The starting design was a 120-residue nanobody whose three CDR loops rested against a largely helical surface of the ribonuclease P protein component from Bellilinea.

Target sequence: MKRKFRLRRSNDFKRVRQSGKSFTHPFVVLSVLSNEEGQLRIGITASKAVGSAVDRNRAKRRLRAVVDGLLPRMQAGWDVVLIARKPVLTADFEDLTQSVLELLTRAHVIVENGTRFDDRA

Starting design: QVQLQESGGGLVQPGGSLRLSCAASGLTSSRALWSWYRQAPGKERELVATTSYYFEEPQYADSVKGRFTISRDNAKNTVSLQMNSLKPEDTAVYYCNLLRLARGGPVNYWGQGTQVTVSS

Structure prediction before any mutation:
């Protein structure tokens, strides 16, 4: 994930988790907070319940790969924190991606693509 | 090709009830985000309710909490919206939406909409 999209400070993670709106999923906890800088900034971490440092780093890498694939669909103006839960280690990658997509959509972070008429099958 | 077909709209008096239904054809996985949206004349489309396989519980717009209930039937690939205690402000075209990850990325599927009119 490019530097311009990173949420960099521990105080920023704390601020988003404490002041933002949170959405819980068996794989991931999502917290979002609008920002006045008009930027998209993303922090990824893992809960201690995931396990060892090796397991937590692997969980973070899996979530980063998911987020990298979804970046084109995410709109600016949000600070986003994703916290991996233990099932991230074994989840199928497509299921993990679908789950994060659903969370981001509920949080209004996903940019709508196309028109209503173009979206009809 | 996934296609959505909505039903159950109509005219109802204030305080009445309606049940909307949306059936998906061509859907091979229960892993999708189902939503109901509505659009009143002169207003922007708004989210009413969402559910999915992975949500702990459905999410609702504040204006419909306690009155509307979204439910899924994975075996029939349908979602329903039970609308109780209807008010004139609920008058709108209601749209079914399904969001899922496809080979080329996320895809939204939309129904054509069904009219709900709440009038005395």
């Amino acid at each position: 994930m490019k530097r311009k999209f990173r949420l960099r400070r521990s105080n920023d993670f704390k601020r988003v988790r404490q002041s933002g709106k949170s959405f819980t999923h068996p794989f991931v906890v999502l917290s979002v907070l609008s920002n006045e800088e008009g930027q998209l900034r993303i922090g990824i971490t893992a809960s201690k319940a995931v396990g060892s440092a090796v397991d937590r780093n692997r969980a973070k890498r899996r979530l980063r790969a998911v987020v990298d694939g979804l970046l084109p669909r995410m709109q600016a103006g949000w600070d986003v924190v994703l916290i991996a839960r233990k099932p991230v280690l074994t989840a199928d990658f497509e299921d993990l991606t679908q789950s994060v997509l659903e969370l981001l959509t509920r949080a209004h972070v996903i940019v709508e693509n196309g028109t209503r008429f173009d979206d009809r099958a | 090709q996934v296609q959505l077909q909505e039903s159950g709209g109509g005219l109802v008096q204030p305080g009445g009830s309606l049940r909307l239904s949306c059936a998906a054809s061509g859907l091979t996985s229960s892993r999708a985000l189902w939503s109901w949206y509505r659009q009143a004349p002169g207003k922007e489309r708004e989210l009413v309710a969402t559910t999915s396989y992975y949500f702990e519980e459905p999410q609702y717009a504040d204006s419909v909490k306690g009155r509307f209930t979204i439910s899924r039937d994975n075996a029939k690939n349908t979602v329903s919206l039970q609308m109780n205690s209807l008010k004139p402000e609920d008058t709108a075209v209601y749209y079914c939406n399904l969001l899922r990850l496809a080979r080329g990325g996320p895809v939204n599927y939309w129904g054509q909409g069904t009219q709900v009119t709440v009038s005395s």

All structures and binding effects described here were inferred by computation, not observed. Numbering is sequential along each chain, and substitutions always refer to the binder.

In CDR1, Arg31 formed a salt bridge with target Asp95. In CDR2, Ser52 and Gln59 hydrogen-bonded to target Glu102 and Arg106, respectively. In CDR3, Leu99, Leu101 and Pro106 lay across target Arg73, Thr97, Gln98, Leu101 and Thr105.

Trial 1 combined p.Arg31Lys and p.Gly105Arg. Arg31 had paired with target Asp95, and Gly105 had grazed target Arg73. Per the model, the pair probably enhanced recognition, and both were carried forward. Lys31 kept the salt bridge, Arg105 stayed peripheral, and binder Leu101 gained packing against target Glu94, Gln98 and Leu101, which may explain the improvement.

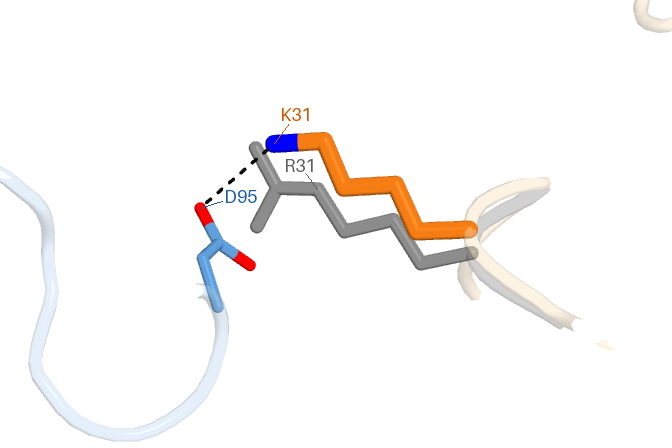
p.Arg31Lys beside target Asp95, with the old side chain gray, the new one orange and the target blue. In every panel, a dashed line is a polar contact in that particular model; the discussion ignores those that don't recur across predictions.

Trial 2 introduced p.Phe55Arg and p.Asn108Leu. Phe55 had nestled among target His25, Glu102, Leu103 and Arg106, while Asn108 had brushed target Glu112. The variant was predicted to be a far weaker binder than the running best. It could not be placed reliably; repulsion between Arg55 and target Arg106 may have contributed.

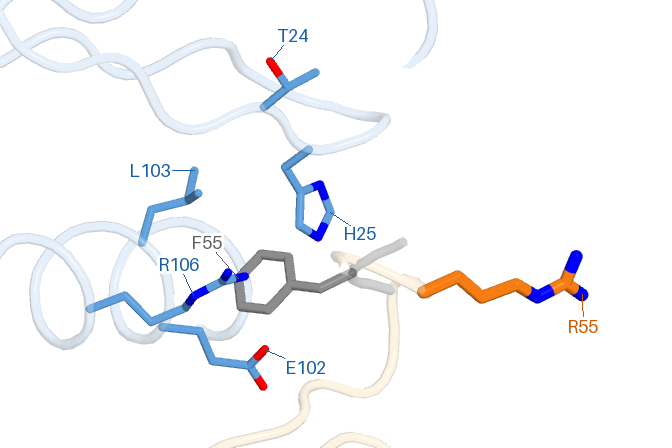
p.Phe55Arg overlaid on the earlier pose, with target His25, Leu103 and Arg106.

Trial 3 paired p.Ala32Tyr with p.Phe55Tyr. Ala32 had skimmed target Gln98 and Glu102, and Phe55 had occupied the same niche. According to the prediction, the binder became far worse at holding the target. No dependable pose emerged, perhaps because either site lacked room for a larger residue.

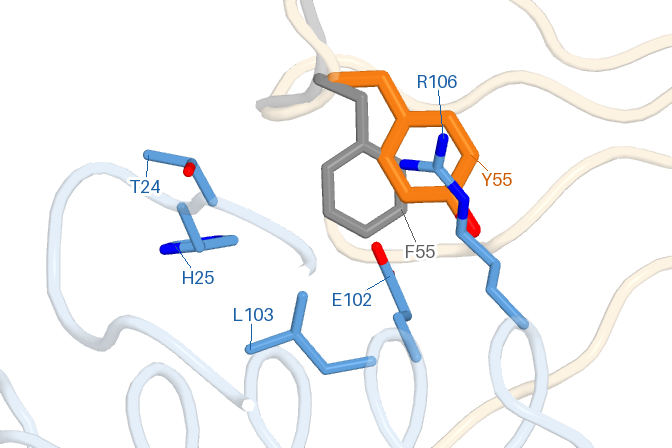
p.Phe55Tyr overlaid on the earlier pose, with target His25, Glu102 and Leu103.

Trial 4 combined p.Phe55Leu, in that niche, with p.Leu99Tyr and p.Leu101Ala. Binder Leu99 had touched target Leu101 and Thr105, and binder Leu101 had covered target Glu94, Thr97, Gln98 and Leu101. Relative to the running best, predicted affinity fell sharply. The pose was uncertain, but reshaping three hydrophobic contacts together plausibly spoiled the fit.

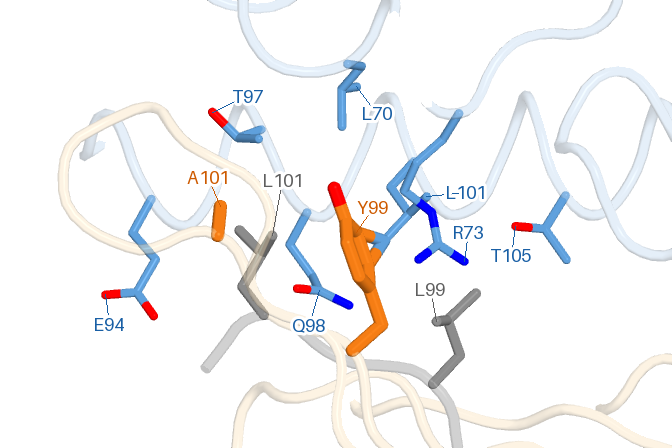
p.Leu101Ala and p.Leu99Tyr near target Gln98, Leu101 and Thr105.

Trial 5 introduced p.Tyr54Leu and p.Pro106Tyr. Tyr54 had leaned on target His25 and Pro26, and Pro106 on target Arg73 and Leu101. With these introduced, binding was expected to weaken. The binder shifted, bringing Leu54 to target Asp95, Gln98 and Ser99, while Tyr106 additionally reached target Ile110. Lost packing by binder Leu33 and Leu101 may have outweighed these gains.

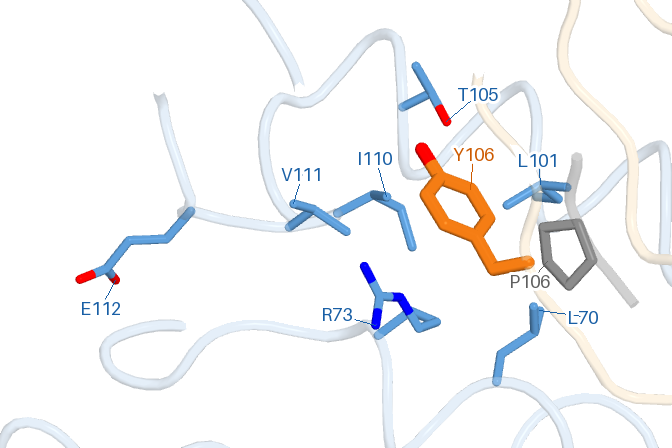
p.Pro106Tyr with target Arg73, Leu101 and Ile110.

Trial 6 made p.Leu101Phe and p.Pro106Ser, replacing two residues that had both touched target Leu101. Modelled binding was likely to be poorer. In a shifted pose, Ser106 hydrogen-bonded to target Arg73, but neither new residue packed against target Leu101, suggesting that covering this hydrophobic side chain mattered.

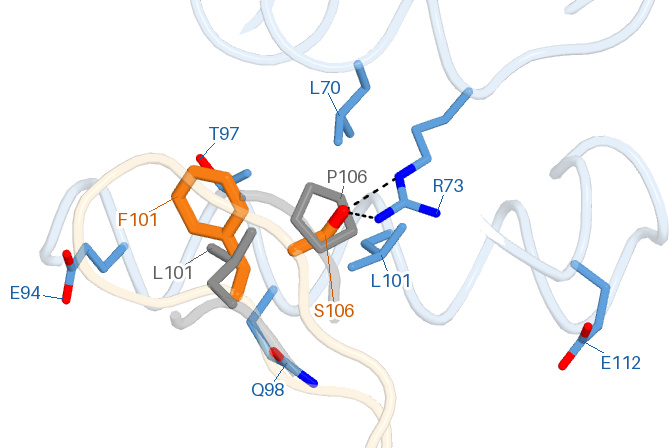
p.Leu101Phe and p.Pro106Ser with target Arg73, Gln98 and Leu101.

Trial 7 combined p.Arg100Lys and p.Asn108Gln, at positions that had only grazed target Gln98 and Glu112, respectively. Per the model, recognition was probably severely impaired. Lys100 remained marginal, Gln108 met target Phe117, and Leu33 lost target Arg106. These modest changes did not explain so large a decline.

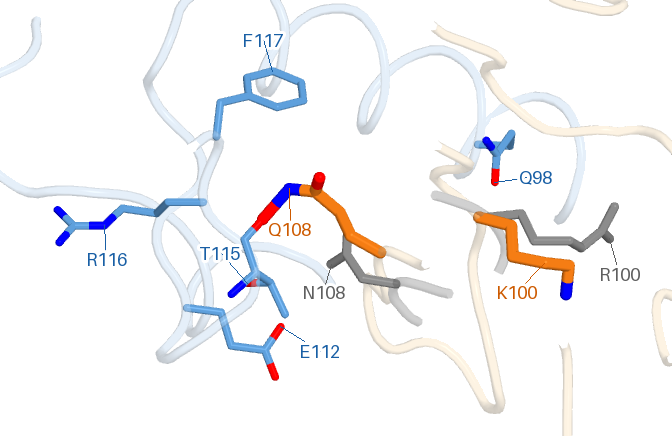
p.Asn108Gln and p.Arg100Lys near target Gln98, Glu112 and Phe117.

Trial 8 introduced p.Leu99Arg, p.Leu101Ile and p.Gly104Gln. Both leucines had made backbone hydrogen bonds to target Gln98, and Gly104 had brushed target Glu94. The variant was computed to be a much weaker binder. No trustworthy pose resulted; arginine may have suited the hydrophobic patch at target Leu101 poorly.

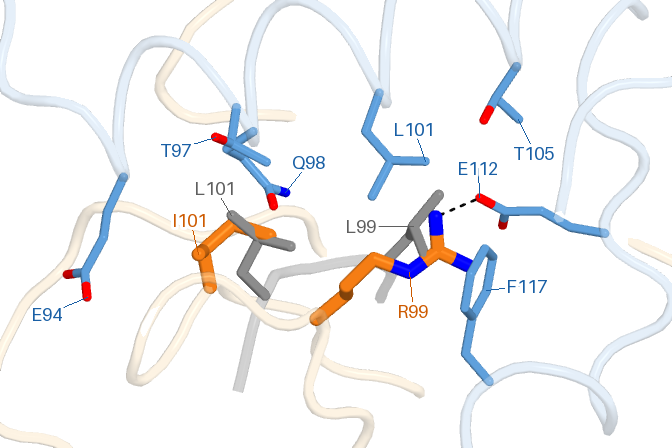
p.Leu101Ile and p.Leu99Arg near target Gln98, Leu101 and Thr105.

Trial 9 paired p.Ala32Arg with p.Gln59Phe. Ala32 had made only glancing contacts, whereas Gln59 had hydrogen-bonded to target Arg106. According to the prediction, the binder held the target far less well. Its placement was unresolved, though crowding at position 32 or losing the glutamine's hydrogen bond could have been responsible.

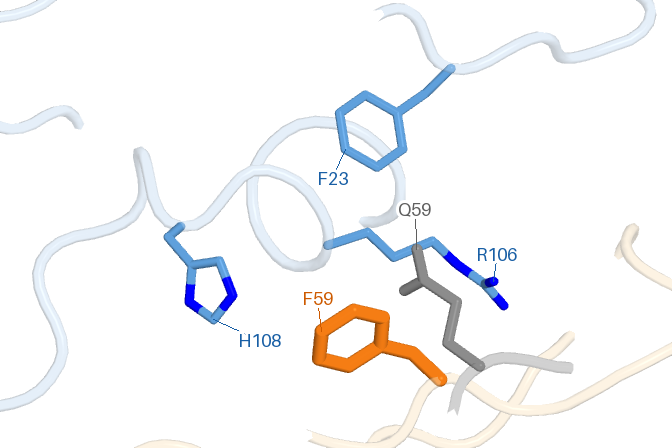
p.Gln59Phe with target Phe23, Arg106 and His108.

Trial 10 made p.Leu33Ile, p.Ser52Asp and p.Arg105Ser. Ser52 and the Leu33 backbone had hydrogen-bonded to target Glu102, and Arg105 had skimmed target Arg73. Computed affinity dropped below that of the running best. The binder adopted a different pose, with Ile33 against target Arg106 and Asp52 lacking a steady partner, possibly because target Glu102 repelled the new carboxylate.

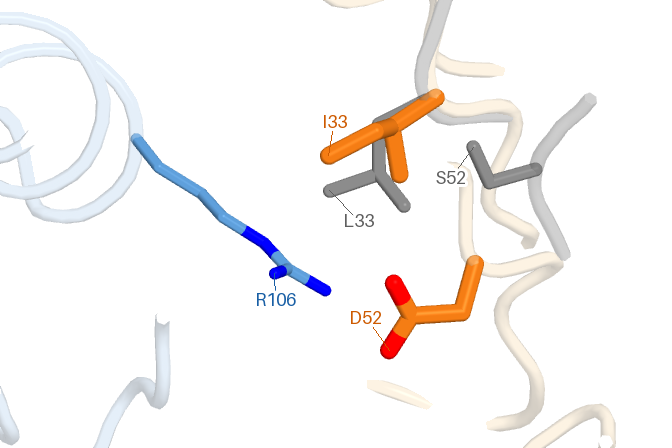
p.Leu33Ile and p.Ser52Asp with target Arg106, the old binder overlaid on the new pose.

Trial 11 combined p.Ser52His, p.Tyr54Asn and p.Arg100Lys. Ser52 had bonded to target Glu102, Tyr54 had rested on target His25 and Pro26, and Arg100 had been peripheral. With these introduced, binding was expected to weaken greatly. No reliable contacts could be assigned; bulk at position 52 or losing the ring at 54 may have unsettled CDR2.

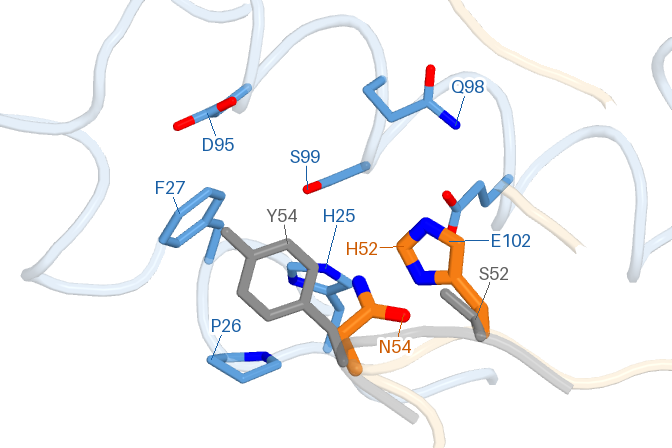
p.Tyr54Asn and p.Ser52His overlaid on the earlier pose, with target His25, Pro26 and Glu102.

Trial 12 introduced p.Thr50Ser, p.Leu99Arg and p.Leu101Tyr. Thr50 had scarcely reached target Arg106, and both leucines had contacted target Leu101. Modelled binding was likely to be much poorer. Arg99 formed a salt bridge with target Glu112, but the binder shifted and lost hydrogen bonds to target Glu102 and Arg106. The new ion pair apparently could not compensate.

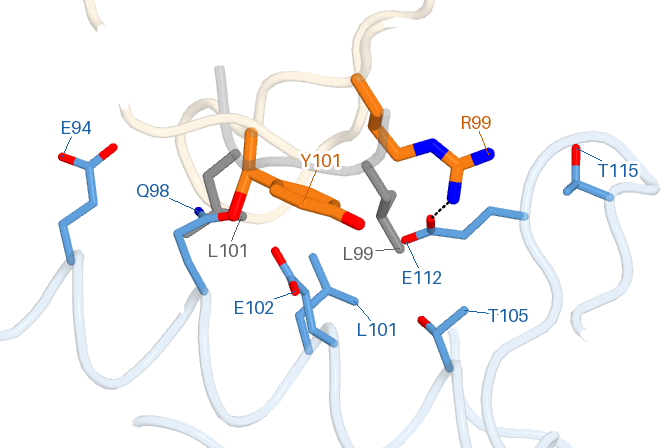
p.Leu101Tyr and p.Leu99Arg with target Gln98, Leu101 and Glu112.

Trial 13 made p.Leu99Phe, p.Leu101Val and p.Pro106Ile, altering three residues that had surrounded target Leu101. Per the model, they probably impaired recognition greatly, and no clear pose was obtained. All three replacements were nonpolar, suggesting that shape or proline's backbone constraint mattered beyond hydrophobicity.

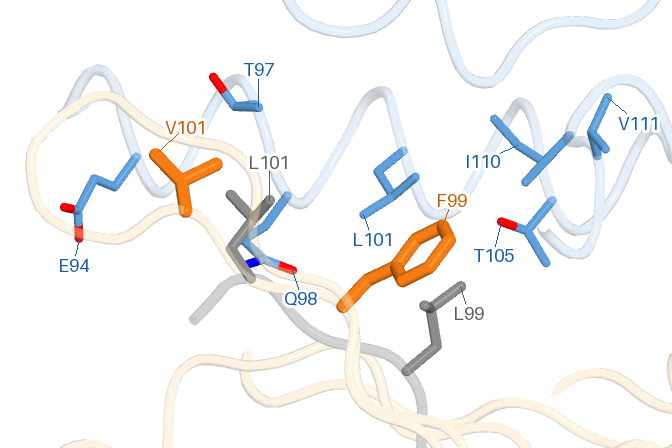
p.Leu101Val and p.Leu99Phe near target Thr97, Leu101 and Thr105.

Trial 14 paired p.Leu33Ile with p.Ala102Val. Leu33 had lain against target Glu102, Thr105 and Arg106, while Ala102 had no lasting contact. The variant was predicted to be a weaker binder. Ile33 met target Leu101 and Glu102 in a shifted pose, and Val102 stayed unengaged. Reduced packing by binder Leu99 and Leu101 was a possible cause.

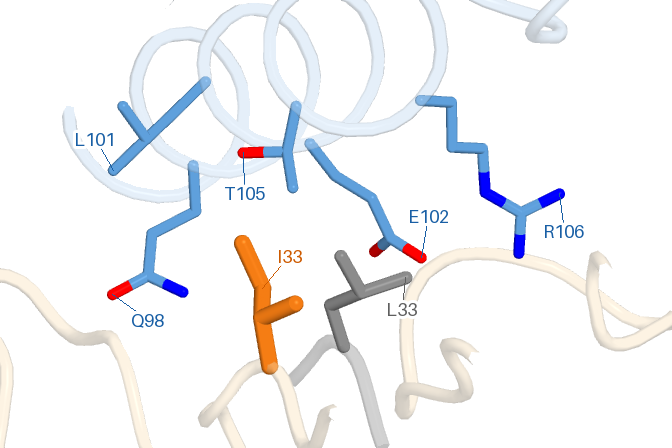
p.Leu33Ile with target Leu101, Glu102 and Thr105.

Trial 15 combined p.Ala32Thr, p.Leu33Lys and p.Pro106Met. Ala32 had grazed target Glu102, Leu33 had packed against it, and Pro106 had touched target Arg73 and Leu101. According to the prediction, the binder became much worse at holding the target. The pose was indeterminate; a lysine near target Arg106 or a more flexible CDR3 may have been unfavorable.

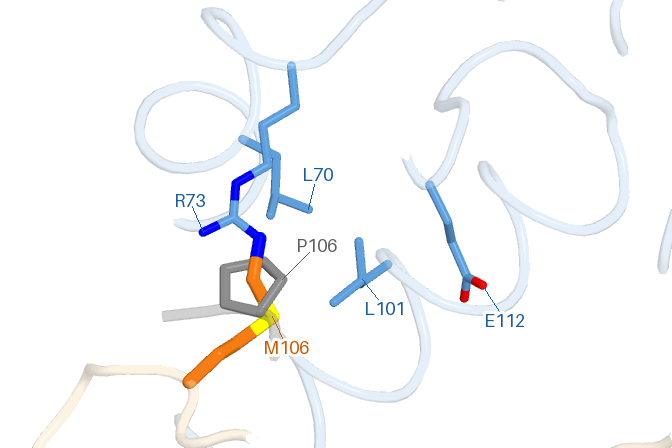
p.Pro106Met near target Leu70, Arg73 and Leu101.

Trial 16 introduced p.Leu33Ile and p.Asn108Asp. Leu33 had contacted target Glu102, Thr105 and Arg106, and Asn108 had brushed target Glu112. With the running best as the baseline, predicted affinity rose, and both were carried forward. The pose shifted, sacrificing hydrogen bonds from Gln59 and Leu99 but seating Ile33 on target Leu101, Glu102 and Thr105. Asp108 formed a salt bridge with target Arg73 and hydrogen-bonded to the backbone of target Asn113. This charge pairing plausibly helped, although neither substitution was tested alone.

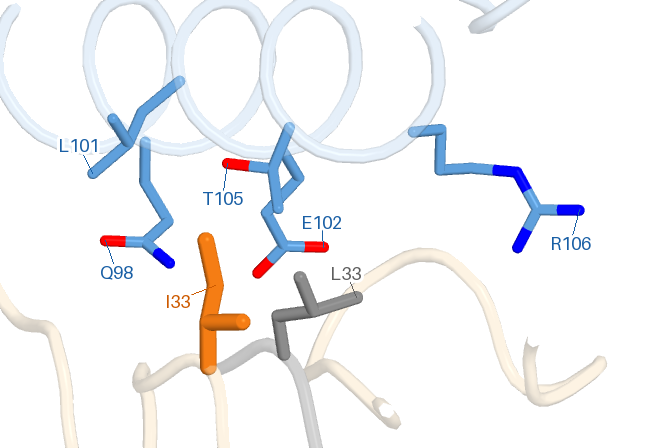
p.Leu33Ile among target Leu101, Glu102, Thr105 and Arg106.

Trial 17 made p.Ser52Ala, p.Tyr54Phe and p.Leu101Ala. Ser52 had hydrogen-bonded to target Glu102; Tyr54 had touched target His25, Gln98, Ser99 and Glu102; and binder Leu101 had covered target Thr97, Gln98 and Leu101. Modelled binding was likely to be better, and all three were retained. Ala52 still packed against target Glu102, Phe54 added target Asp95, and the Ala101 backbone bonded to target Gln98. Framework Arg45 also engaged target Asn113 and Gly114. The smaller side chains may together have allowed closer seating.

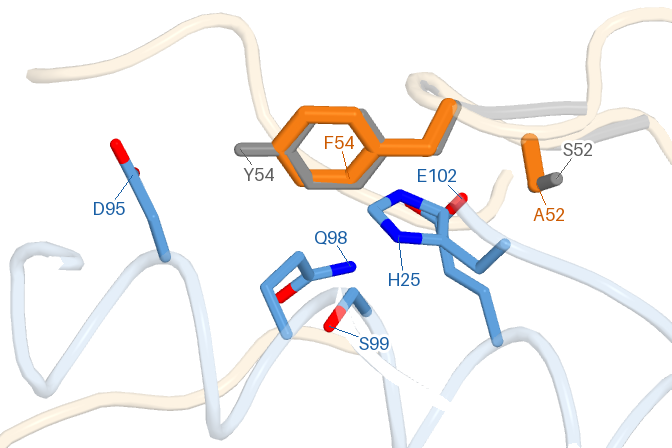
p.Tyr54Phe and p.Ser52Ala with target His25, Asp95 and Glu102.

Trial 18 paired p.Tyr53Phe with p.Pro58Gly. Tyr53 had bonded through its backbone to target Glu102, and Pro58 had lacked a steady contact. With these introduced, binding was expected to stay about the same, and neither was kept. Phe53 preserved the bond, which needed no hydroxyl, and Gly58 remained unengaged. Renewed contact between Phe55 and target Arg106 may have offset losses at Arg45 and Phe54.

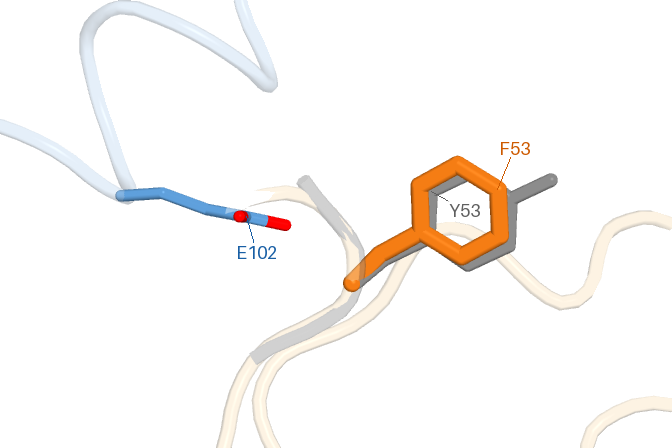
p.Tyr53Phe beside target Glu102.

The overall best design came from trial 17 and carried p.Arg31Lys, p.Leu33Ile, p.Ser52Ala, p.Tyr54Phe, p.Leu101Ala, p.Gly105Arg and p.Asn108Asp. It was predicted to bind far better than the starting design, with a confidently modelled interface.

Final design: QVQLQESGGGLVQPGGSLRLSCAASGLTSSKAIWSWYRQAPGKERELVATTAYFFEEPQYADSVKGRFTISRDNAKNTVSLQMNSLKPEDTAVYYCNLLRAARGRPVDYWGQGTQVTVSS

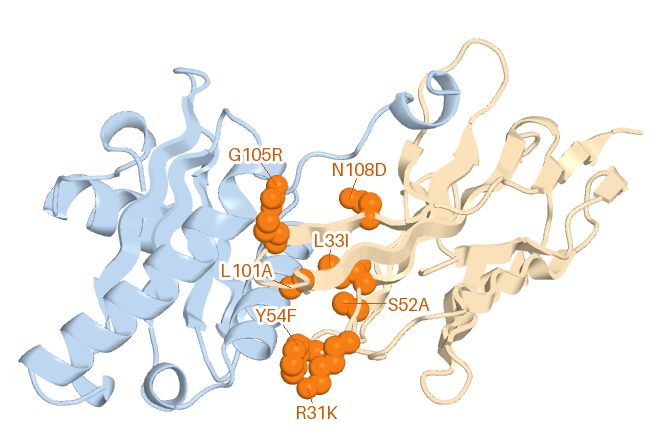
The whole final complex, with the target pale blue, the binder pale orange and side chains differing from the start as orange spheres.

Overall, the predictions favored a nonpolar center flanked by complementary charges: a cation at binder position 31 for target Asp95, and a carboxylate at 108 for target Arg73. Between them, binder Ile33, Leu99 and Pro106 covered target Leu101, while aromatic Phe54 and Phe55 lay against target His25, and the backbone of positions 53 to 55 held target Glu102. Alanine suited positions 52 and 101 in the final combination, Gln59 met target Arg106, and framework Arg45, Tyr95 and Trp110 gathered around target Phe117. Although no substitution was tested singly, the predictions argued against enlarging Ala32, placing charge or bulk at 52, removing the ring at 54, or replacing binder Phe55, Gln59, Leu99, Arg100 or Pro106.